Student: The target is a thioesterase superfamily protein from Methylobacterium: MSSEPPAAVPDWGAPVIRTIAMPADTNPAGDIFGGWLMAQMDLAAGNVAARRARGRCATIAVEGMTFLHPVSVGDEVSLYARIVAVGRSSIRIQIEAWRRARESEETIKVTQALFTFVAIDKDRRPRPVPPEPAPPTAGDNGGFGAWSV

The starting design is a 64-residue minibinder: GIVTKEMTVKELREFLLFLSRVLDFEKEEDLDMFEDVLEQVYENFQKPDDEIVTVTLRQSKRLQ

Here is the predicted structure of the unmutated complex.
């Protein structure tokens, strides 16, 4: 009754990655190594970037990375991503990592960062990010989930 | 205008991060400058931090 409500995960759709933290990823004290979490964030952001660019991307920069809370073995870790800017060749993606103890409903944000990618071609040269497809015009309006009811 | 400048690879990466903080990405000229520098950071990605590289920069009133 006296506790604050837990923070809610971002409203960015389904997590890009959901996984369980494993013993192989820990330091001797049983805490998940920050490098593992950073790698998960890069994989999640890279997946989103490659899908948007319809091709290969390379990570150029990571900004504002903070480790807010530790992750323990057995925690469910969910990676949420949102594109915040698309330039000529770049895609900038905000990433948040959230944990949940396996037998709890409570989730806690553990890390966030801003990732910048460059879209590249087969020769590993920068290339333009393609334009976003036009929104669908099906039916009476363009709402996404409304059509599935 | 366009100028060339020599800097280390490390300085070039730091310049990209500086631009990320100070540019207005809703302005086309700022976004273009960021993109030009980003591509040059990528082209020099595999080089050692202390290597001197020649960088092409467009002039900006906000950065002069």
């Amino acid at each position: 009754m006296s506790s604050e409500p837990p923070a809610a995960v971002p409203d960015w759709g389904a997590p890009v990655i959901r996984t369980i933290a494993m013993p192989a990823d820990t330091n001797p004290a049983g805490d998940i190594f920050g490098g593992w979490l950073m790698a998960q964030m890069d994989l999640a952001a890279g997946n989103v970037a490659a899908r948007r660019a319809r091709g290969r991307c390379a990570t150029i920069a990571v900004e504002g990375m903070t480790f807010l809370h530790p992750v323990s073995v057995g925690d469910e870790v969910s990676l949420y991503a949102r594109i915040v800017a698309v330039g000529r060749s770049s895609i900038r993606i905000q990433i948040e990592a959230w944990r949940r103890a396996r037998e709890s409903e409570e989730t806690i944000k553990v890390t966030q960062a801003l990732f910048t990618f460059v879209a590249i071609d087969k020769d590993r040269r920068p290339r333009p990010v393609p334009p976003e497809p036009a929104p669908p015009t099906a039916g009476d309006n363009g709402g996404f989930g409304a059509w599935s009811v | 205008g366009i100028v060339t400048k020599e800097m280390t690879v490390k300085e070039l990466r730091e310049f990209l991060l500086f631009l990320s903080r100070v540019l207005d990405f809703e302005k086309e000229e700022d976004l273009d400058m960021f993109e030009d520098v980003l591509e040059q950071v990528y082209e020099n990605f595999q080089k050692p931090d202390d290597e001197i590289v020649t960088v092409t920069l467009r002039q900006s009133k906000r950065l002069q």

How does it sit on the target?

Tutor: Every structure and binding effect we discuss is computed, not measured. The binder leans mostly on its second helix. There, Asp32, Asp36 and Glu39 form salt bridges with target Arg88, while Glu35 hydrogen-bonds to the target backbone from Arg88 to Ser90. Binder Phe34 and Leu38 rest on the target's strands, and Tyr42 lies among target Ala58, Ile60, Val118, Ile120, Arg124 and Pro126. From the first helix, Ser20 hydrogen-bonds to target Glu63 and Arg92.

Student: Is the mutant with glutamine in place of Asp36 and tyrosine in place of Leu38 predicted to bind better?

Tutor: No, predicted worse. Asp36 pairs with target Arg88, and Leu38 fits against target Ser90 and Val118. The mutant has no reliable pose, so lost charge and crowding by the ring are only possible explanations.

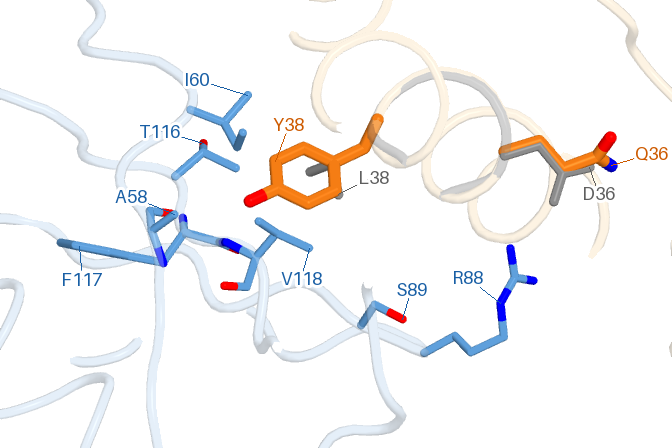
Binder Gln36 and Tyr38 overlaid on the earlier pose, with old side chains gray, new ones orange, and target residues, including Ile60, Arg88 and Val118, blue. The close-ups each come from a single predicted structure, whose polar contacts are dashed; a bond that most other predictions lack is treated as absent in the text.

Student: Which way does predicted affinity move with asparagine in place of Phe34?

Tutor: Downward. Phe34 covers target Thr116, which a small polar amide probably does poorly, though the mutant's placement is uncertain.

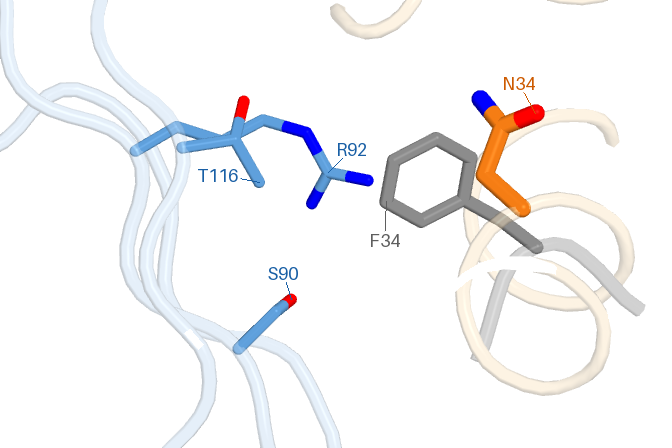
Asparagine in place of Phe34, near target Ser90, Arg92 and Thr116.

Student: Glutamate in place of Phe25 and tyrosine in place of Glu39: keep or toss?

Tutor: Toss; predicted binding worsens. Phe25, in a binder loop, leans on target Arg92, while Glu39 pairs with target Arg88 and hydrogen-bonds to Ser89. Losing either could hurt, but the new contacts are unresolved.

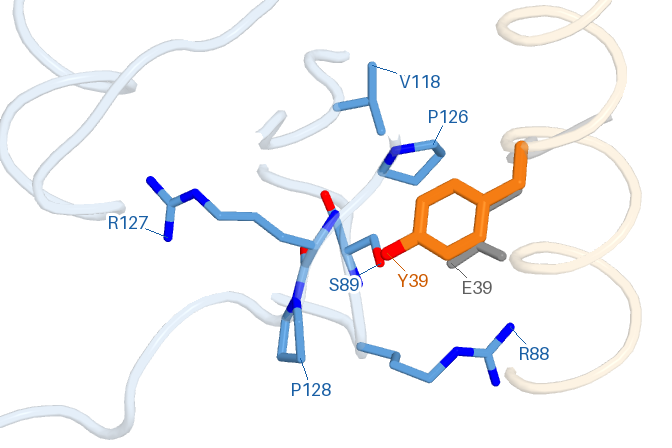
Tyrosine in place of Glu39, overlaid on the earlier pose near target Arg88, Ser89 and Pro126.

Student: Does aspartate in place of Glu35 give a better predicted binder?

Tutor: Yes, predicted far better, and it becomes the best design so far. Asp35 makes the same hydrogen bonds, to the target backbone from Arg88 to Ser90 and to the Ser90 side chain. Elsewhere, Phe25 gains target Ala85 and Leu38 gains target Ile60, while Leu31 eases off target Gly87. The shorter acid may hold this loop while letting the helix seat better.

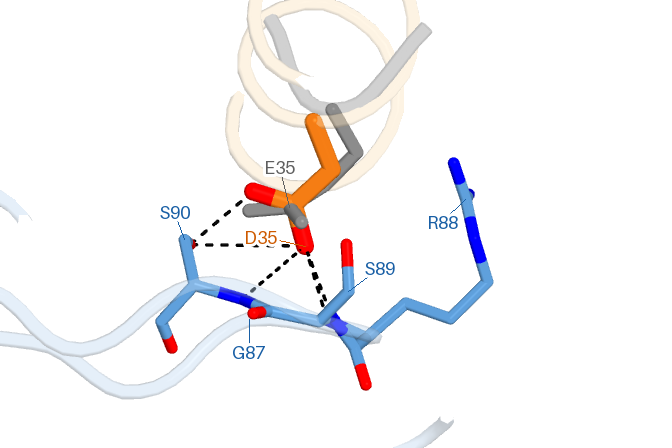
Aspartate in place of Glu35, beside target Gly87 through Ser90.

Student: Where does affinity go with alanine in place of Leu38?

Tutor: It is predicted to stay about level, so Leu38 remains. Leucine contacts target Ile60, Ser90 and Val118; alanine only grazes Ile60 and Val118. Asp35 loses its bond to the target's Ser90 backbone and Tyr42 loses target Val118, but binder Leu16 reaches target Ile60, perhaps compensating.

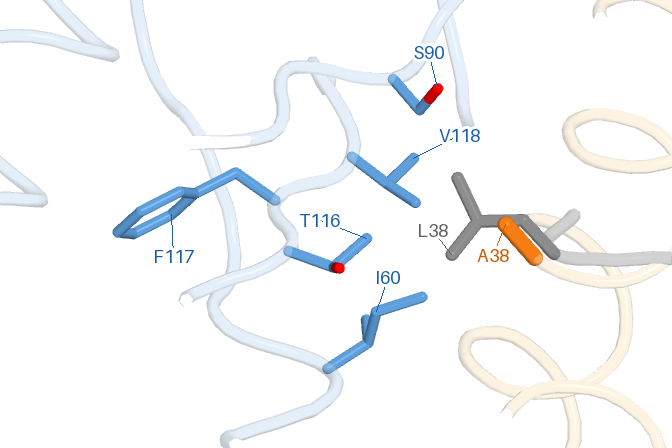
Alanine in place of Leu38, near target Ile60, Ser90 and Val118.

Student: Tyrosine alone in place of Leu38: keep or toss?

Tutor: Toss; modelled binding worsens sharply, and no dependable pose emerges. The space leucine fills beside target Ile60 and Val118 accepts something smaller, but seems too tight for an aromatic ring.

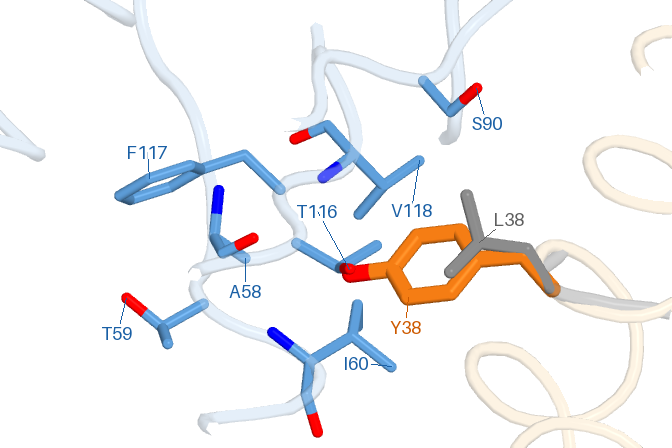
Tyrosine in place of Leu38, overlaid on the earlier pose near target Ile60 and Val118.

Student: Is aspartate in place of Ser20, with tyrosine in place of Leu31, expected to help?

Tutor: No, predicted far worse, with no clear placement. Ser20 bonds to target Glu63 and Arg92, and Leu31 merely brushes target Ala85 through Gly87. The target's Glu63 might repel the new acid, or tyrosine might crowd the loop.

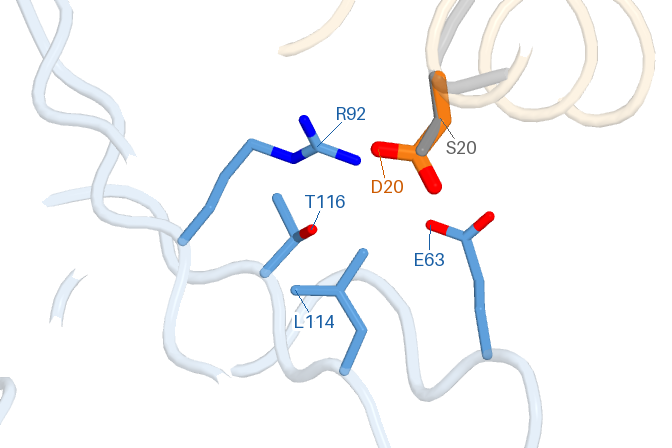
Aspartate in place of Ser20, overlaid on the earlier pose near target Glu63 and Arg92.

Student: How does affinity move with isoleucine in place of Ser20 and glutamate in place of Asp36?

Tutor: Steeply downward, in the prediction. Isoleucine lacks the hydroxyl that suits target Glu63 and Arg92, while glutamate keeps the charge facing target Arg88 but lengthens its reach. Chemistry points toward the lost hydroxyl, but the pose is uncertain and neither substitution is isolated.

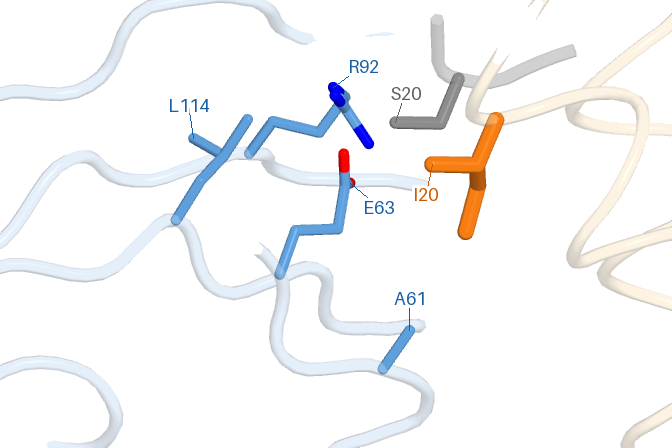
Isoleucine in place of Ser20, near target Glu63, Arg92 and Leu114.

Student: Keep or toss serine in place of Asp35 with isoleucine in place of Tyr42?

Tutor: Toss; computed binding is much worse. Asp35 holds the target's Arg88 loop, while Tyr42 covers a largely nonpolar patch and bonds to the backbone of target Arg124. Both anchors plausibly weaken, though there is no trustworthy pose to check.

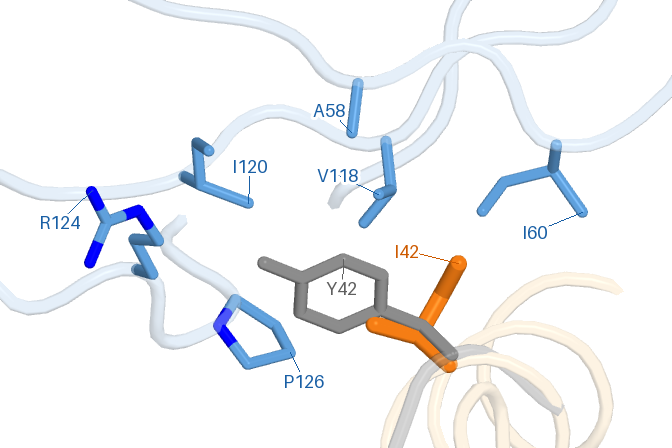
Isoleucine in place of Tyr42, overlaid on the earlier pose near target Ile60, Ile120 and Arg124.

Student: Is alanine in place of Leu38, together with methionine in place of Phe45, predicted to be better?

Tutor: Yes, predicted better, and both join Asp35 in the best design so far. Ala38 brings the same contact shifts as before. Phe45, on the second helix, has no steady target contact, whereas Met45 lightly touches target Thr59 and Ile60. Since alanine alone is neutral, methionine appears to make the difference, at least alongside Ala38. Such faint contact hardly explains why.

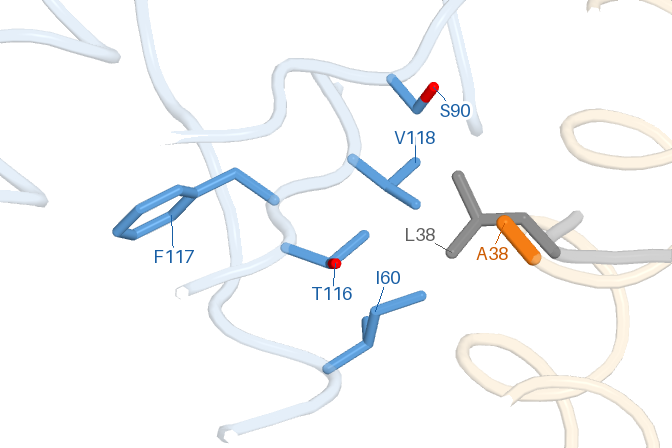
Alanine in place of Leu38, beside target Ile60, Thr116 and Val118.

Student: Which way does affinity go with glutamate in place of Leu31 and glutamine in place of Tyr42?

Tutor: It is predicted to fall a long way. Glu31 rests on target Gly87, as leucine now does. Gln42 keeps the bond to target Arg124's backbone and touches Val118 and Ile120, but loses tyrosine's packing against target Ala58, Ile60, Arg124 and Pro126. Phe25 also loses target Ala85. The hydrogen bond seems insufficient without the ring, although Glu31 may contribute to the drop.

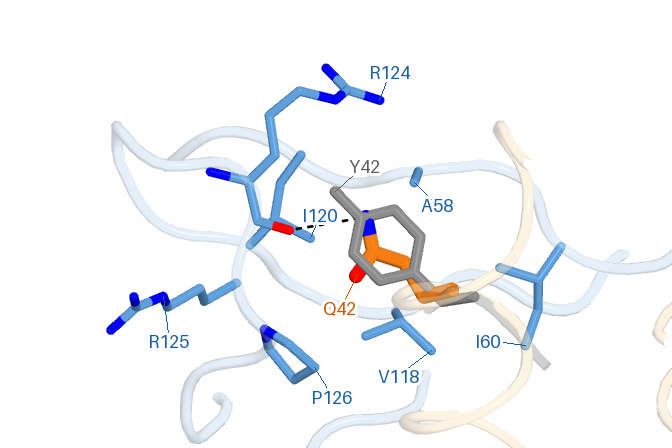
Glutamine in place of Tyr42, among target Ile60, Val118, Ile120, Arg124 and Pro126.

Student: Glutamate in place of Phe34 and asparagine in place of Asp35: keep or toss?

Tutor: Toss; predicted binding suffers greatly. Phe34's packing against target Ser90, Arg92 and Thr116 gives way to a hydrogen bond with Ser90 and a salt bridge with Arg92. Asn35 adds hydrogen bonds at the target loop, but is uncharged, and Glu39 loses its bridge to target Arg88. The new polar contacts probably cannot repay the lost ring and charge interactions.

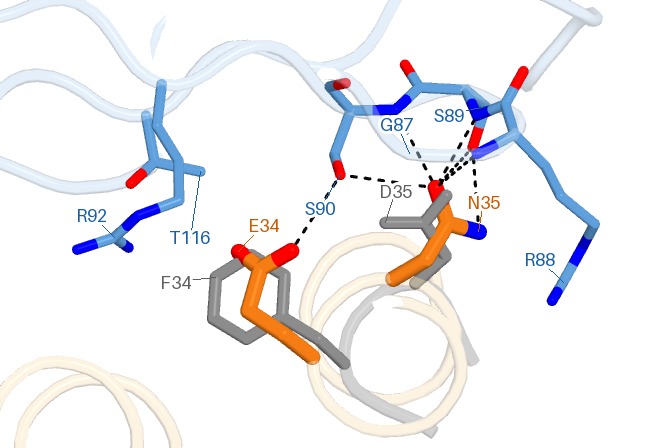
Binder substitutions Glu34 and Asn35, near target Arg88, Ser90, Arg92 and Thr116.

Student: Does asparagine in place of Ser20, with isoleucine in place of Val55, improve the prediction?

Tutor: No, predicted worse. Asn20 still bonds to target Glu63 and Arg92, but the bond from the binder's backbone to Arg92 disappears, perhaps because the larger residue sits differently. Position 55, on a binder strand, has no steady target contact either way, though it could affect the fold.

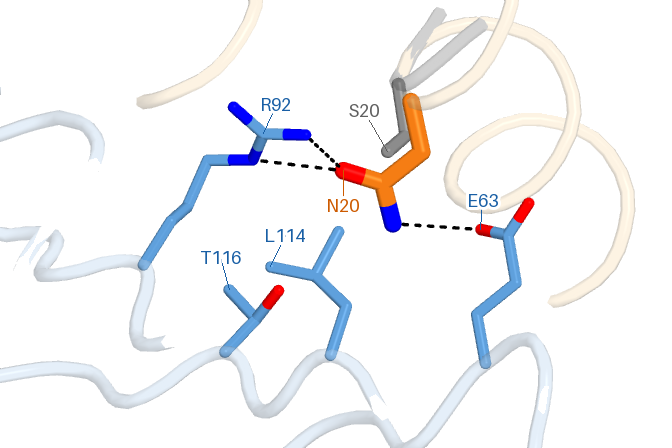
Asparagine in place of Ser20, near target Glu63 and Arg92.

Student: What happens to affinity with lysine in place of Leu17 and tyrosine in place of Leu57?

Tutor: It is predicted to rise, and both enter the best design so far. Lys17, on the first helix, lies against target Glu63 just as leucine does. Opposite charges might help, but no salt bridge appears. Strand position 57 has no lasting target contact before or after, so the contacts leave this gain unexplained.

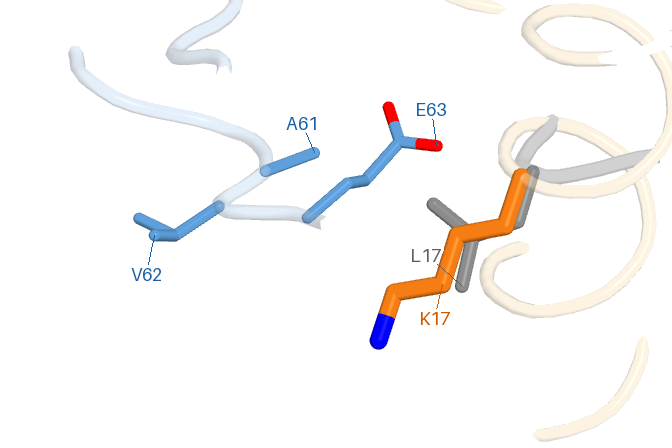
Lysine in place of Leu17, near target Ala61, Val62 and Glu63.

Student: Aspartate in place of Phe25 and leucine in place of Asp35: keep or toss?

Tutor: Toss; expected binding is far weaker, and the pose is unsettled. Phe25 lies against target Ala85 and Arg92, and Asp35 accepts hydrogen bonds from the target loop. Aspartate offers little packing surface and leucine's side chain cannot hydrogen-bond, so either could be responsible.

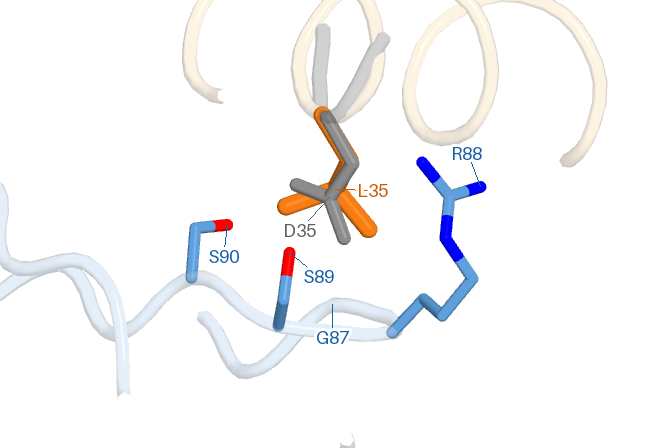
Leucine in place of Asp35, overlaid on the earlier pose beside target Gly87 through Ser90.

Student: Is leucine back in place of Lys17, with aspartate in place of Glu26, predicted to be better?

Tutor: No, predicted comparable, so neither is adopted. Leu17 still touches target Glu63, and neither acid at loop position 26 steadily meets the target. This hints that Tyr57 matters more than Lys17 in the earlier gain, though Asp26 clouds the comparison.

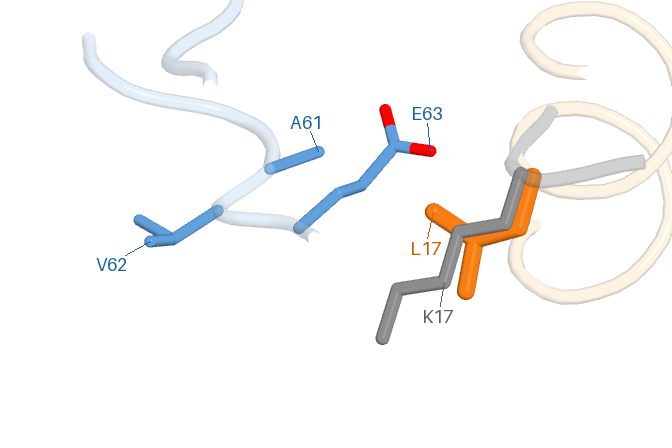
Leucine in place of Lys17, near target Ala61, Val62 and Glu63.

Student: Where does affinity move with methionine in place of Gln46 and glutamate in place of Asp49?

Tutor: Essentially nowhere, by the prediction, and neither is carried forward. Both positions lie in a binder loop without steady target contact before or after, which fits their indifference.

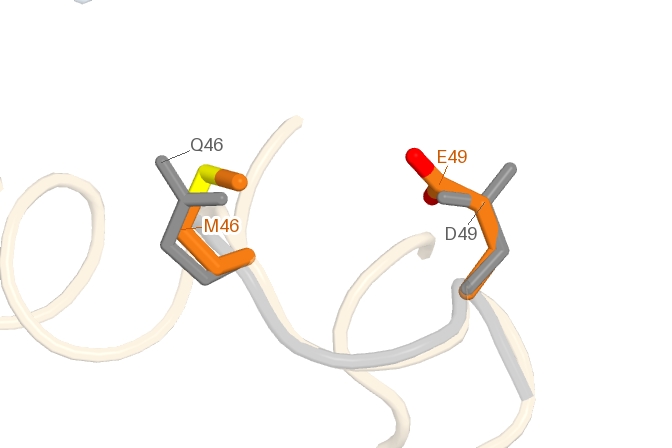
Methionine in place of Gln46 and glutamate in place of Asp49, with no target residue close enough to draw.

Student: Glutamine in place of Leu31 and glutamate in place of Asp36: keep or toss?

Tutor: Either; predicted binding is about the same, so the best design so far stands. Where Leu31 skims the target, Gln31 settles on its Gly87 and bonds to its Ser90. However, binder positions 32 and 36 lose their bridges to target Arg88, and Asp35 trades a target backbone bond at Ser89 for one at Ser90. Gains and losses may cancel. Tolerance of Glu36 here also casts more suspicion on Ile20 in their earlier pairing.

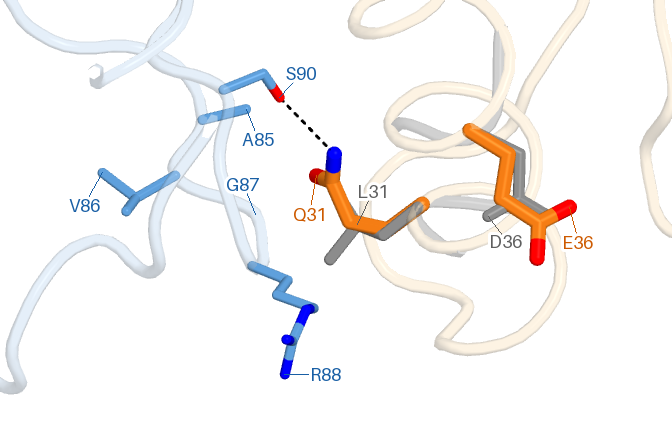
Binder substitutions Gln31 and Glu36, near target Gly87, Arg88 and Ser90.

Student: Is valine in place of Leu31, with histidine in place of Asp35, expected to bind better?

Tutor: No, predicted far worse, without a credible pose. Leu31 only grazes target Val86 and Gly87, whereas Asp35 bonds into the loop. A bulky, mostly neutral histidine is the likelier problem, though it is not tested alone.

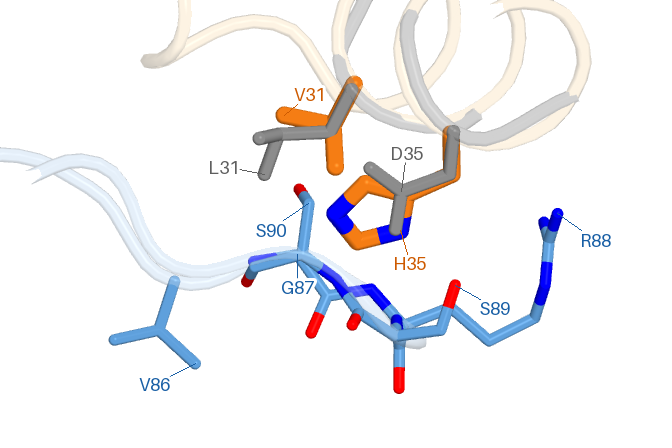
Binder substitutions Val31 and His35, overlaid on the earlier pose near target Val86 through Ser90.

Student: Which design ranks highest overall?

Tutor: The one carrying Lys17, Asp35, Ala38, Met45 and Tyr57, which has a confidently modelled interface and is predicted to bind far better than the start: GIVTKEMTVKELREFLKFLSRVLDFEKEEDLDMFDDVAEQVYENMQKPDDEIVTVTYRQSKRLQ

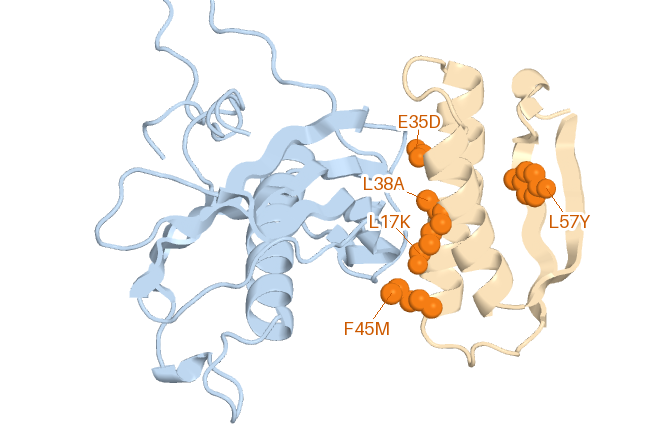
The whole final complex, with the target pale blue, the binder pale orange, and side chains that differ from the start as orange spheres.

Student: So what does this target want from a binder?

Tutor: The predictions favor a short acid at binder position 35, bonding into the target's Arg88 to Ser90 stretch; aspartate over glutamate is the clearest single gain. Binder Asp32, Asp36 and Glu39 complement target Arg88, although the bridges from 32 and 36 can be lost without evident cost alongside Gln31.

They also favor aromatic packing: Phe34 against target Ser90, Arg92 and Thr116, Tyr42 across the patch around target Ile60 and Ile120, and Phe25 against target Ala85 and Arg92. Small, polar Ser20 suits target Glu63 and Arg92. The evidence for binder positions 20, 25, 39 and 42 comes only from paired substitutions, so it is less firm.

Binder position 38 accepts leucine or alanine, with alanine doing better when paired with Met45. The predictions argue against tyrosine at 38, polar replacements for the interface rings, larger residues at 20, and removing the acid at 35, even when a mutant offers extra hydrogen bonds in return.